Recognition of a bacterial DsrE family protein by a nanobody

Target, a DsrE family protein: MSVLGKKLGILLSTPPAHPNFNHALRLAETALAKGVQVFLYCIDEAVAGVEQPRVQQLQARGVKLFACAYAARRRSLALEDHAVLAGLSVVSELVAGTDRFVSFN

Starting nanobody, numbered sequentially along the chain: QVQLVESGGALVQPGGSLRLSCAASGFLSRFKIARWYRQAPGKEREWVAGMNLRTSLISYEDSVKGRFTISRDDARNTVYLQMNSLKPEDTAVYYCNVDRFFDYWGQGTQVTVSS

Structure prediction before any mutation:
């Protein structure tokens, strides 16, 4: 089955130290290598990882990177230059608009 | 609504240099990321280089590191790819991409590296 041109949404809520943070990034890396369009939305504790070089390099490689505006503000993180700041409506748009949607909690 | 026009592609000998340009119809400052991709005949499109237009973070695909340089000129709303030490395997159509919420793509410019 070809995945070229398919859209994958990833919701990530765990902090950088949590194994699921790494698992989500590995999925994004693998999907990009197969020509999948990847949307990565960091919420809650995951916003602390948005500025990491690995995450920023994924964005440079083509990942559509979103971060929860509320979670960033609560943590005093200035992420407007590092990701698209968004609210919960973007999550529903990703669920409806992607071919597959997965969550790492 | 945003148009990107790539230029500068040409036929060059191995070891040669080219500078590709990607002119945007609007201000580059409206976008967060600029990228270059390439696609050789019969192969999948591959990412070459990317730049965060806000933080100036730059990243390159391993096979072009040290040979290719992405840059920009905000006054001209143009992103560049300086390509040095060109090899036959660099032969491809090169595409410019900018993004904020949506991807915008140019039509591509052909680079051919051949003796």

All structures and outcomes described here were predicted by a model, and none was measured in an experiment.

Design 1. With p.Asn52Phe/p.Phe101Pro, predicted binding went down relative to the starting nanobody. The binder's Asn52, in CDR2, had hydrogen-bonded to the backbone of target Asp81, and its Phe101, in CDR3, had rested against target Val84. A phenyl ring cannot replace an amide's hydrogen bond, and proline restricts a loop's shape. Either change could have been responsible, since the variant could not be placed reliably on the target.

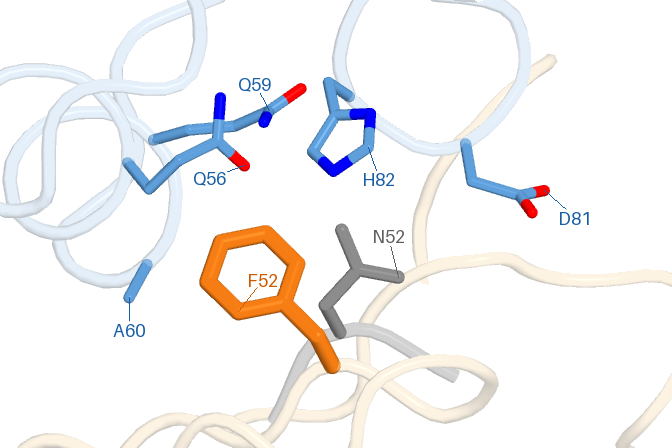
The binder's p.Asn52Phe is shown near target Gln56, Gln59, Ala60, Asp81 and His82, with the old side chain gray, the new one orange and target residues blue. The close-ups each come from a single predicted structure, whose polar contacts are dashed; some don't hold up in repeat predictions, and the text doesn't count them.

Design 2. Of the starting nanobody and the p.Ile33Leu/p.Asn52Arg variant, the former was by far the better predicted binder. Ile33, in the binder's CDR1, had lain against target Gln59. Leucine kept the size and nonpolar character, whereas arginine at position 52 put a long, charged chain in place of a short amide. No dependable complex emerged to distinguish their effects.

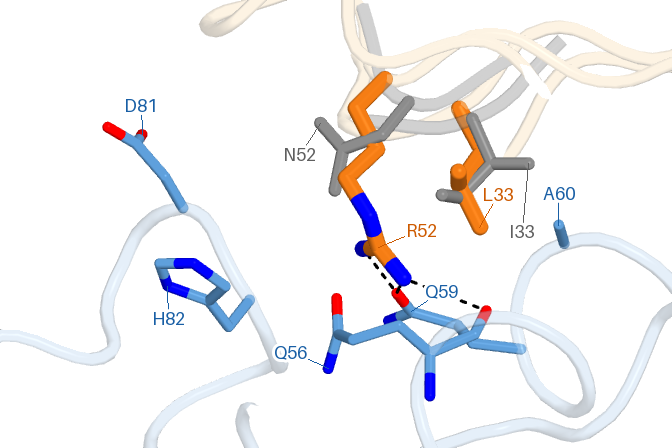
The mutations p.Ile33Leu/p.Asn52Arg are shown with target Gln56, Gln59, Ala60, Asp81 and His82.

Design 3. By the model's reckoning, p.Arg35Lys/p.Leu57Asn bound far more weakly than the starting nanobody, and its position on the target was uncertain. The binder's Arg35, in CDR1, had hydrogen-bonded to the backbone of target Gln59 and Ala60, near the end of a helix. Lysine retained the charge without the broad guanidinium group. In CDR2, asparagine replaced a nonpolar side chain that had leaned on target Gln56. Both losses may have mattered.

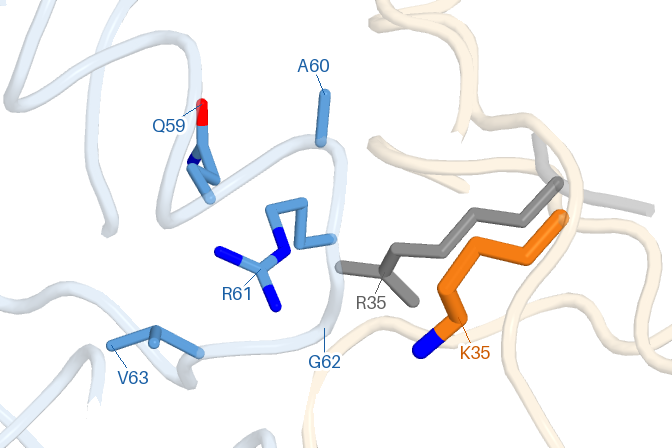
The mutation p.Arg35Lys is shown with the target stretch from Gln59 to Val63.

Design 4. The p.Arg35Tyr/p.Phe101Asn mutations reduced predicted affinity, and the nanobody shifted on the target. Its Tyr35 hydrogen-bonded to the backbone of target Gln59 and Val63, while its Asn101 left target Val84 and only grazed Lys64. The binder's Asp99 and Asp103 both lost their salt bridges to target Lys64, with Asp103 turning to Lys7. The new contacts apparently did not make up for the old arrangement.

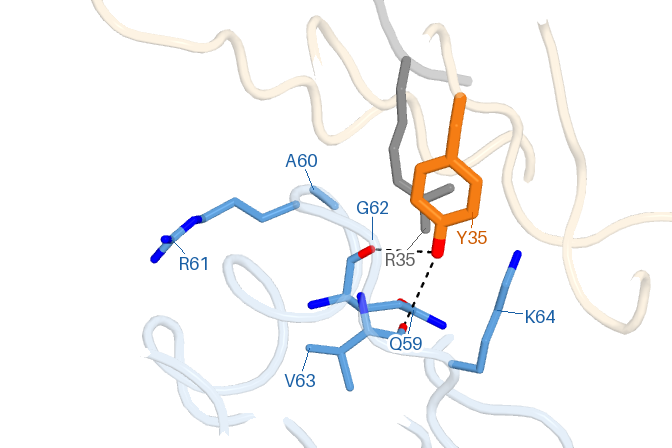
The mutation p.Arg35Tyr is shown with the target stretch from Gln59 to Lys64.

Design 5. In the prediction, p.Asn52Asp/p.Asp99Ile appeared highly detrimental to binding and left no trustworthy pose. Aspartate at binder position 52 kept asparagine's shape but could not donate a hydrogen bond, and it brought negative charge toward target Asp81. Isoleucine in CDR3 removed a salt-bridge partner of target Lys64. The starting nanobody remained the best design so far.

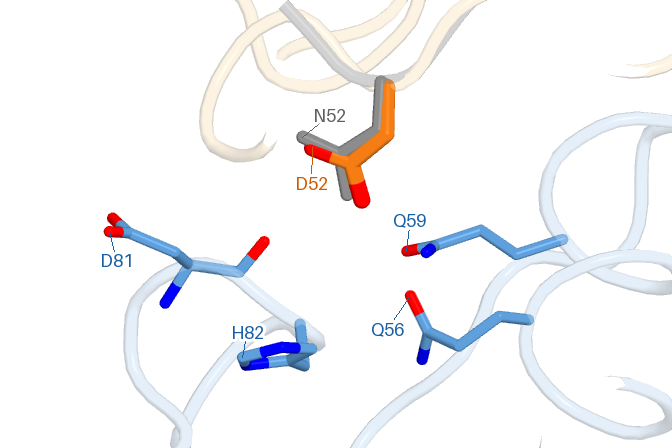
The mutation p.Asn52Asp is shown with target Gln56, Gln59, Asp81 and His82, with the variant laid onto the earlier design's pose.

Design 6. With p.Ile33Met/p.Arg54Lys, predicted binding went up sharply. The binder's Met33 kept the contact with target Gln59 and also reached Ala60, suggesting that a longer, flexible side chain fitted the helix better. In CDR2, Lys54 still lay against target Asp81, although arginine's salt bridge was gone. Framework Glu44 also came to touch target Leu4. Neither mutation could be credited alone, and both were carried forward.

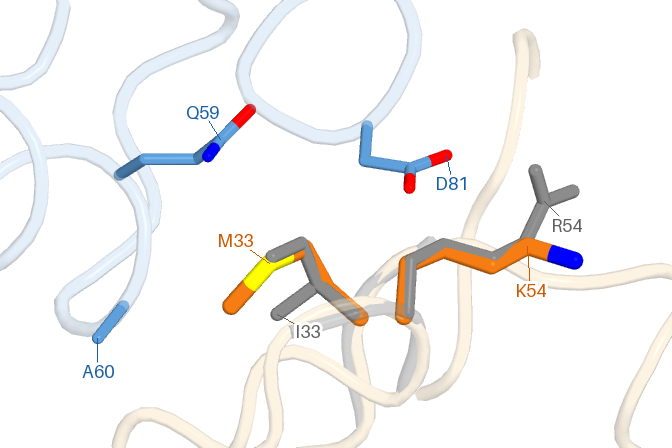
The mutations p.Ile33Met/p.Arg54Lys are shown with target Gln59, Ala60 and Asp81.

Design 7. Between the best design so far and its p.Leu57Phe/p.Arg100Lys variant, the model favored the variant as a binder. Leucine had met only Gln56 of the target, whereas the phenyl ring spread across Pro53, Gln56 and Gln57 in the same helix. The binder's Ser59 also gained a hydrogen bond to target Gln57. Position 100, in CDR3, merely brushed target Val84 before and after, so the ring was the likelier, though unproven, cause. Both mutations were kept.

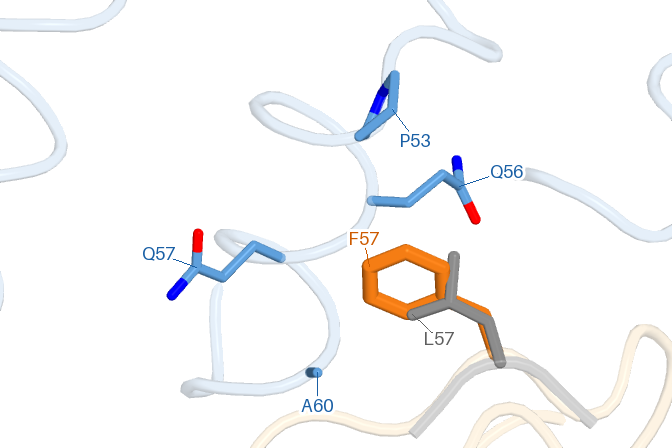
The mutation p.Leu57Phe is shown with target Pro53, Gln56, Gln57 and Ala60.

Design 8. The model rated p.Gly50Arg/p.Asn52Lys a much weaker binder than design 7 and could not settle on a complex. The binder's Gly50, in CDR2, had sat just within reach of target Ala60, where there may have been little room for arginine. The accompanying lysine again removed the amide that bonded to the backbone of target Asp81.

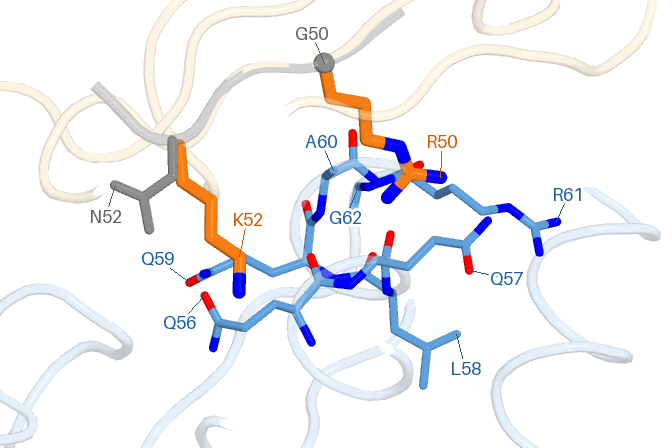
The mutations p.Gly50Arg/p.Asn52Lys are shown with target Gln56 through Gly62, with the variant laid onto the earlier design's pose.

Design 9. The p.Phe101Tyr mutation was essentially neutral for predicted affinity. Tyrosine rested on target Val84 as phenylalanine had, so the shared ring seemed to supply the contact while the hydroxyl added nothing evident. The binder kept Phe101.

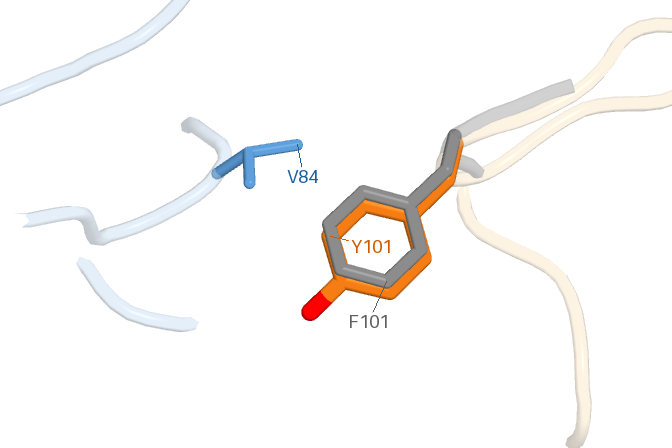
The mutation p.Phe101Tyr is shown with target Val84.

Design 10. The p.Phe57Gly mutation appeared detrimental to modelled binding. Without a side chain, this binder position lost its hold on target Pro53, Gln56 and Gln57, and the hydrogen bond from binder Ser59 to target Gln57 disappeared too. This single change supported the inference that covering the helix with a ring had helped design 7.

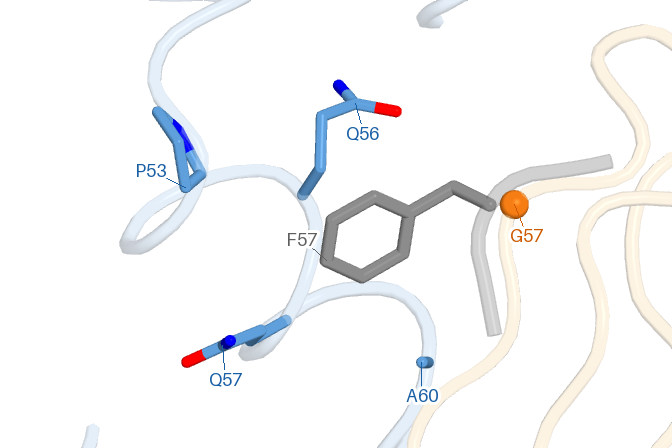
The mutation p.Phe57Gly is shown with target Pro53, Gln56, Gln57 and Ala60.

Design 11. With p.Asp103Ser, predicted binding stayed about where it was. The binder lost a CDR3 salt bridge to target Lys64, but the backbone of its Lys100 and Phe101 formed hydrogen bonds with that lysine. Its Arg35 also no longer sat close to the like charge of Lys64. These changes may have offset the loss. The mutation was not retained.

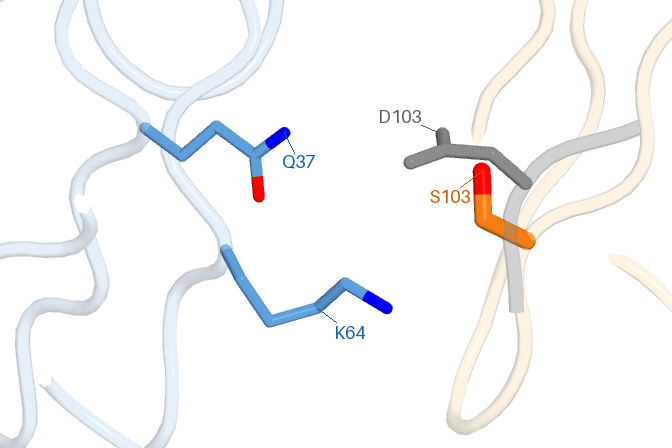
The mutation p.Asp103Ser is shown with target Gln37 and Lys64.

Design 12. Of design 7 and the p.Asn52Asp/p.Asp99Glu variant, design 7 was much the stronger predicted binder, and the variant had no reliable pose. Unlike isoleucine in design 5, glutamate preserved the charge that had paired with target Lys64. Suspicion therefore fell on the binder's Asp52, common to both designs, although glutamate's extra length could also have hurt.

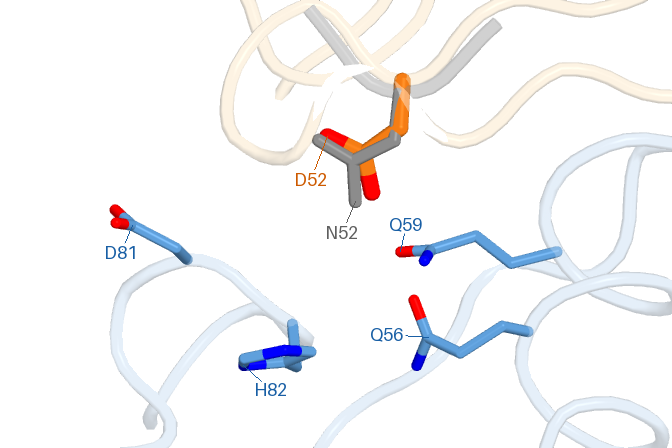
The mutation p.Asn52Asp is shown with target Gln56, Gln59, Asp81 and His82.

Design 13. According to the model, p.Thr55Lys/p.Phe57Arg bound far more weakly than the best design so far. The binder's Thr55, in CDR2, had nestled against Asp81 and His82 in a target loop, and lysine kept only the Asp81 contact. Arginine at position 57 skimmed target Gln56 and His82 instead of covering the helix. Long, charged chains seemed poor replacements for this close packing, though their separate costs were unknown.

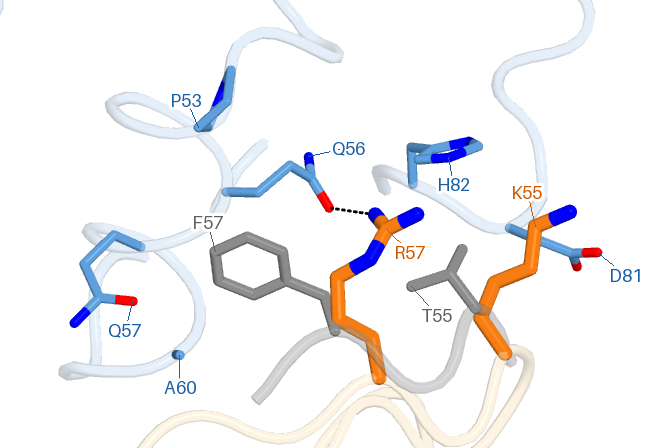
The mutations p.Thr55Lys/p.Phe57Arg are shown with target Pro53, Gln56, Gln57, Ala60, Asp81 and His82.

Design 14. The p.Asn52Tyr mutation greatly reduced predicted affinity and left the binding mode unresolved. Here the binder's Asn52 was changed alone, showing that a mutation at this position could suffice for a large predicted loss. Together with the phenylalanine, arginine, aspartate and lysine variants, this suggested that the site beside the backbone of target Asp81 needed a compact, neutral hydrogen-bonding group.

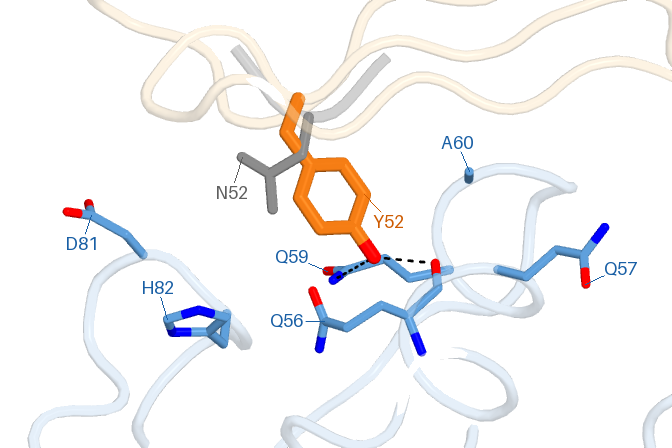
The mutation p.Asn52Tyr is shown with target Gln56, Gln57, Gln59, Ala60, Asp81 and His82.

Design 15. The p.Gly50Arg/p.Asp103Phe pair appeared very damaging to computed binding, and no credible complex was obtained. Phenylalanine removed the binder's salt bridge from position 103 to target Lys64, but design 11 had tolerated that loss. Crowding of target Ala60 by the binder's Arg50, as suspected in design 8, was thus plausible, although the bulky ring could also have contributed.

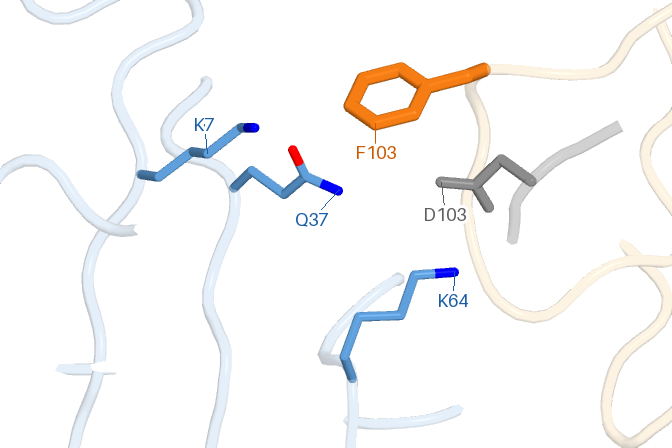
The mutation p.Asp103Phe is shown with target Lys7, Gln37 and Lys64, with the variant laid onto the earlier design's pose.

Design 16. With p.Lys32Arg, predicted binding hardly moved. The binder's Lys32, in CDR1, had hydrogen-bonded to the backbone of target Glu80 and Ala83 while lying against Ala83 and Val84. Arginine kept all of this except the bond to Glu80, which therefore seemed dispensable. Design 7 remained the best design so far.

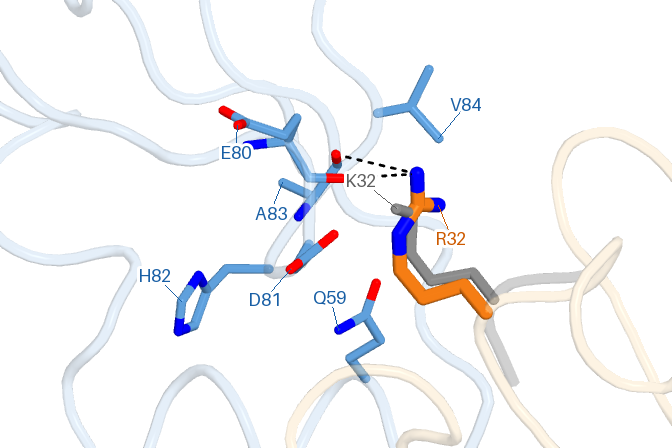
The mutation p.Lys32Arg is shown with target Gln59 and Glu80 through Val84.

Design 17. Of the best design so far and the p.Thr55Gln variant, the variant was the poorer predicted binder. Glutamine still touched target Asp81 and His82, and the binder's Phe57 and Asp99 even gained packing against target Ala60 and Lys64, respectively. The contacts did not explain the decline, although it agreed with design 13 in suggesting that compact threonine suited this loop better than longer side chains.

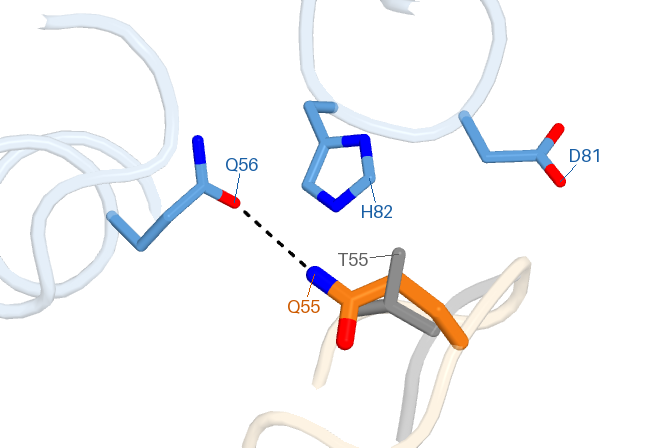
The mutation p.Thr55Gln is shown with target Gln56, Asp81 and His82.

Design 18. By the model's estimate, p.Lys32Leu was a stronger binder than design 7. Leucine gave up lysine's hydrogen bonds and settled against target Asp81 and Ala83. The backbone of the binder's Lys100 and Phe101 gained hydrogen bonds to target Lys64, and its Arg35 no longer sat near that positive charge. Similar adjustments had brought no net gain in design 11, so the benefit may have come partly from packing a nonpolar side chain rather than confining a charged one. The mutation was carried forward.

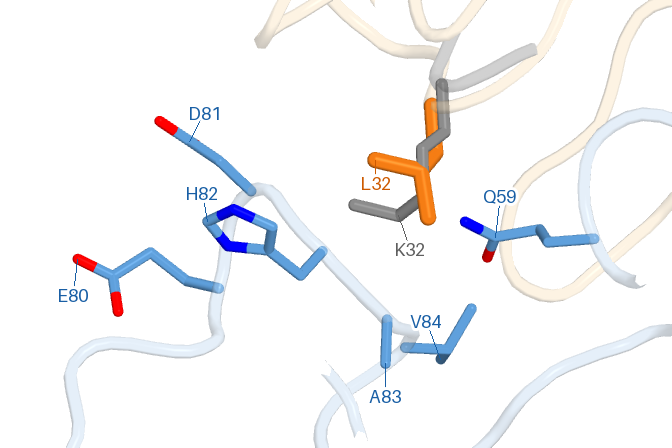
The mutation p.Lys32Leu is shown with target Gln59 and Glu80 through Val84.

Design 19. The p.Leu32Ile/p.Asp103Leu mutations left predicted affinity about equal to that of design 18. The binder's Ile32 stayed on target Ala83 and exchanged the Asp81 contact for Val84, consistent with either branched nonpolar residue fitting there. Its Asp103 had by then been only marginally in touch with target Lys64, as was the replacement leucine. Neither mutation was kept.

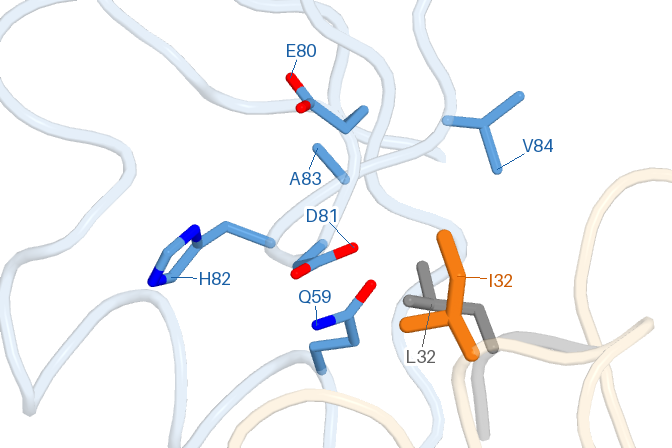
The mutation p.Leu32Ile is shown with target Gln59 and Glu80 through Val84.

The best design overall was design 18, carrying p.Lys32Leu/p.Ile33Met/p.Arg54Lys/p.Leu57Phe/p.Arg100Lys. It was predicted to bind far better than the starting nanobody, and its interface was modelled with confidence.

Final sequence: QVQLVESGGALVQPGGSLRLSCAASGFLSRFLMARWYRQAPGKEREWVAGMNLKTSFISYEDSVKGRFTISRDDARNTVYLQMNSLKPEDTAVYYCNVDKFFDYWGQGTQVTVSS

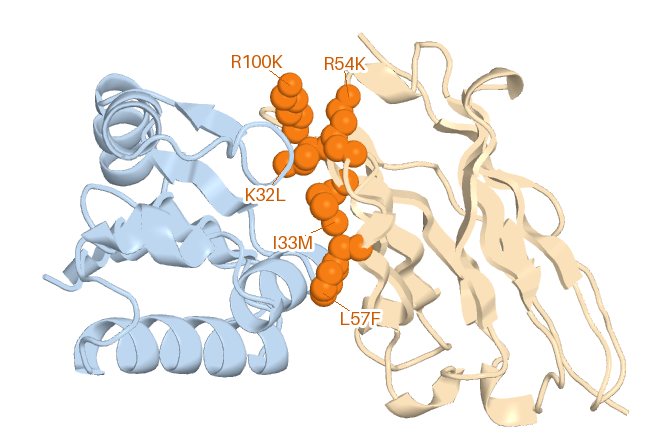
The whole final complex is shown with the target pale blue, the binder pale orange and the side chains that differ from the start as orange spheres.

Against this target, the predictions favored close packing combined with hydrogen bonds to exposed backbone. Along the target helix from Gln56 to Arg61, they favored an aromatic ring at binder position 57 and methionine at 33, the latter tested only together with Lys54. The binder's Arg35 and framework Trp47 bonded to the backbone at the helix end, and its Ser59 bonded to target Gln57.

At the target loop from Asp81 to Ala83, the predictions favored a short, neutral amide at binder position 52, compact threonine at 55 and a branched nonpolar residue at 32. At the target strand bearing Lys64 and Phe66, the final CDR3 supplied backbone hydrogen bonds and a ring at position 101, where tyrosine had earlier served as well as phenylalanine. Salt bridges from binder positions 54 and 103 appeared dispensable.

The changes most clearly disfavored were replacing the binder's Asn52, stripping the ring from position 57 and lengthening Thr55. Replacing Arg35 or Asp99, or putting arginine at position 50, also accompanied weaker predicted binding, but only in paired mutations, so those cautions were less certain.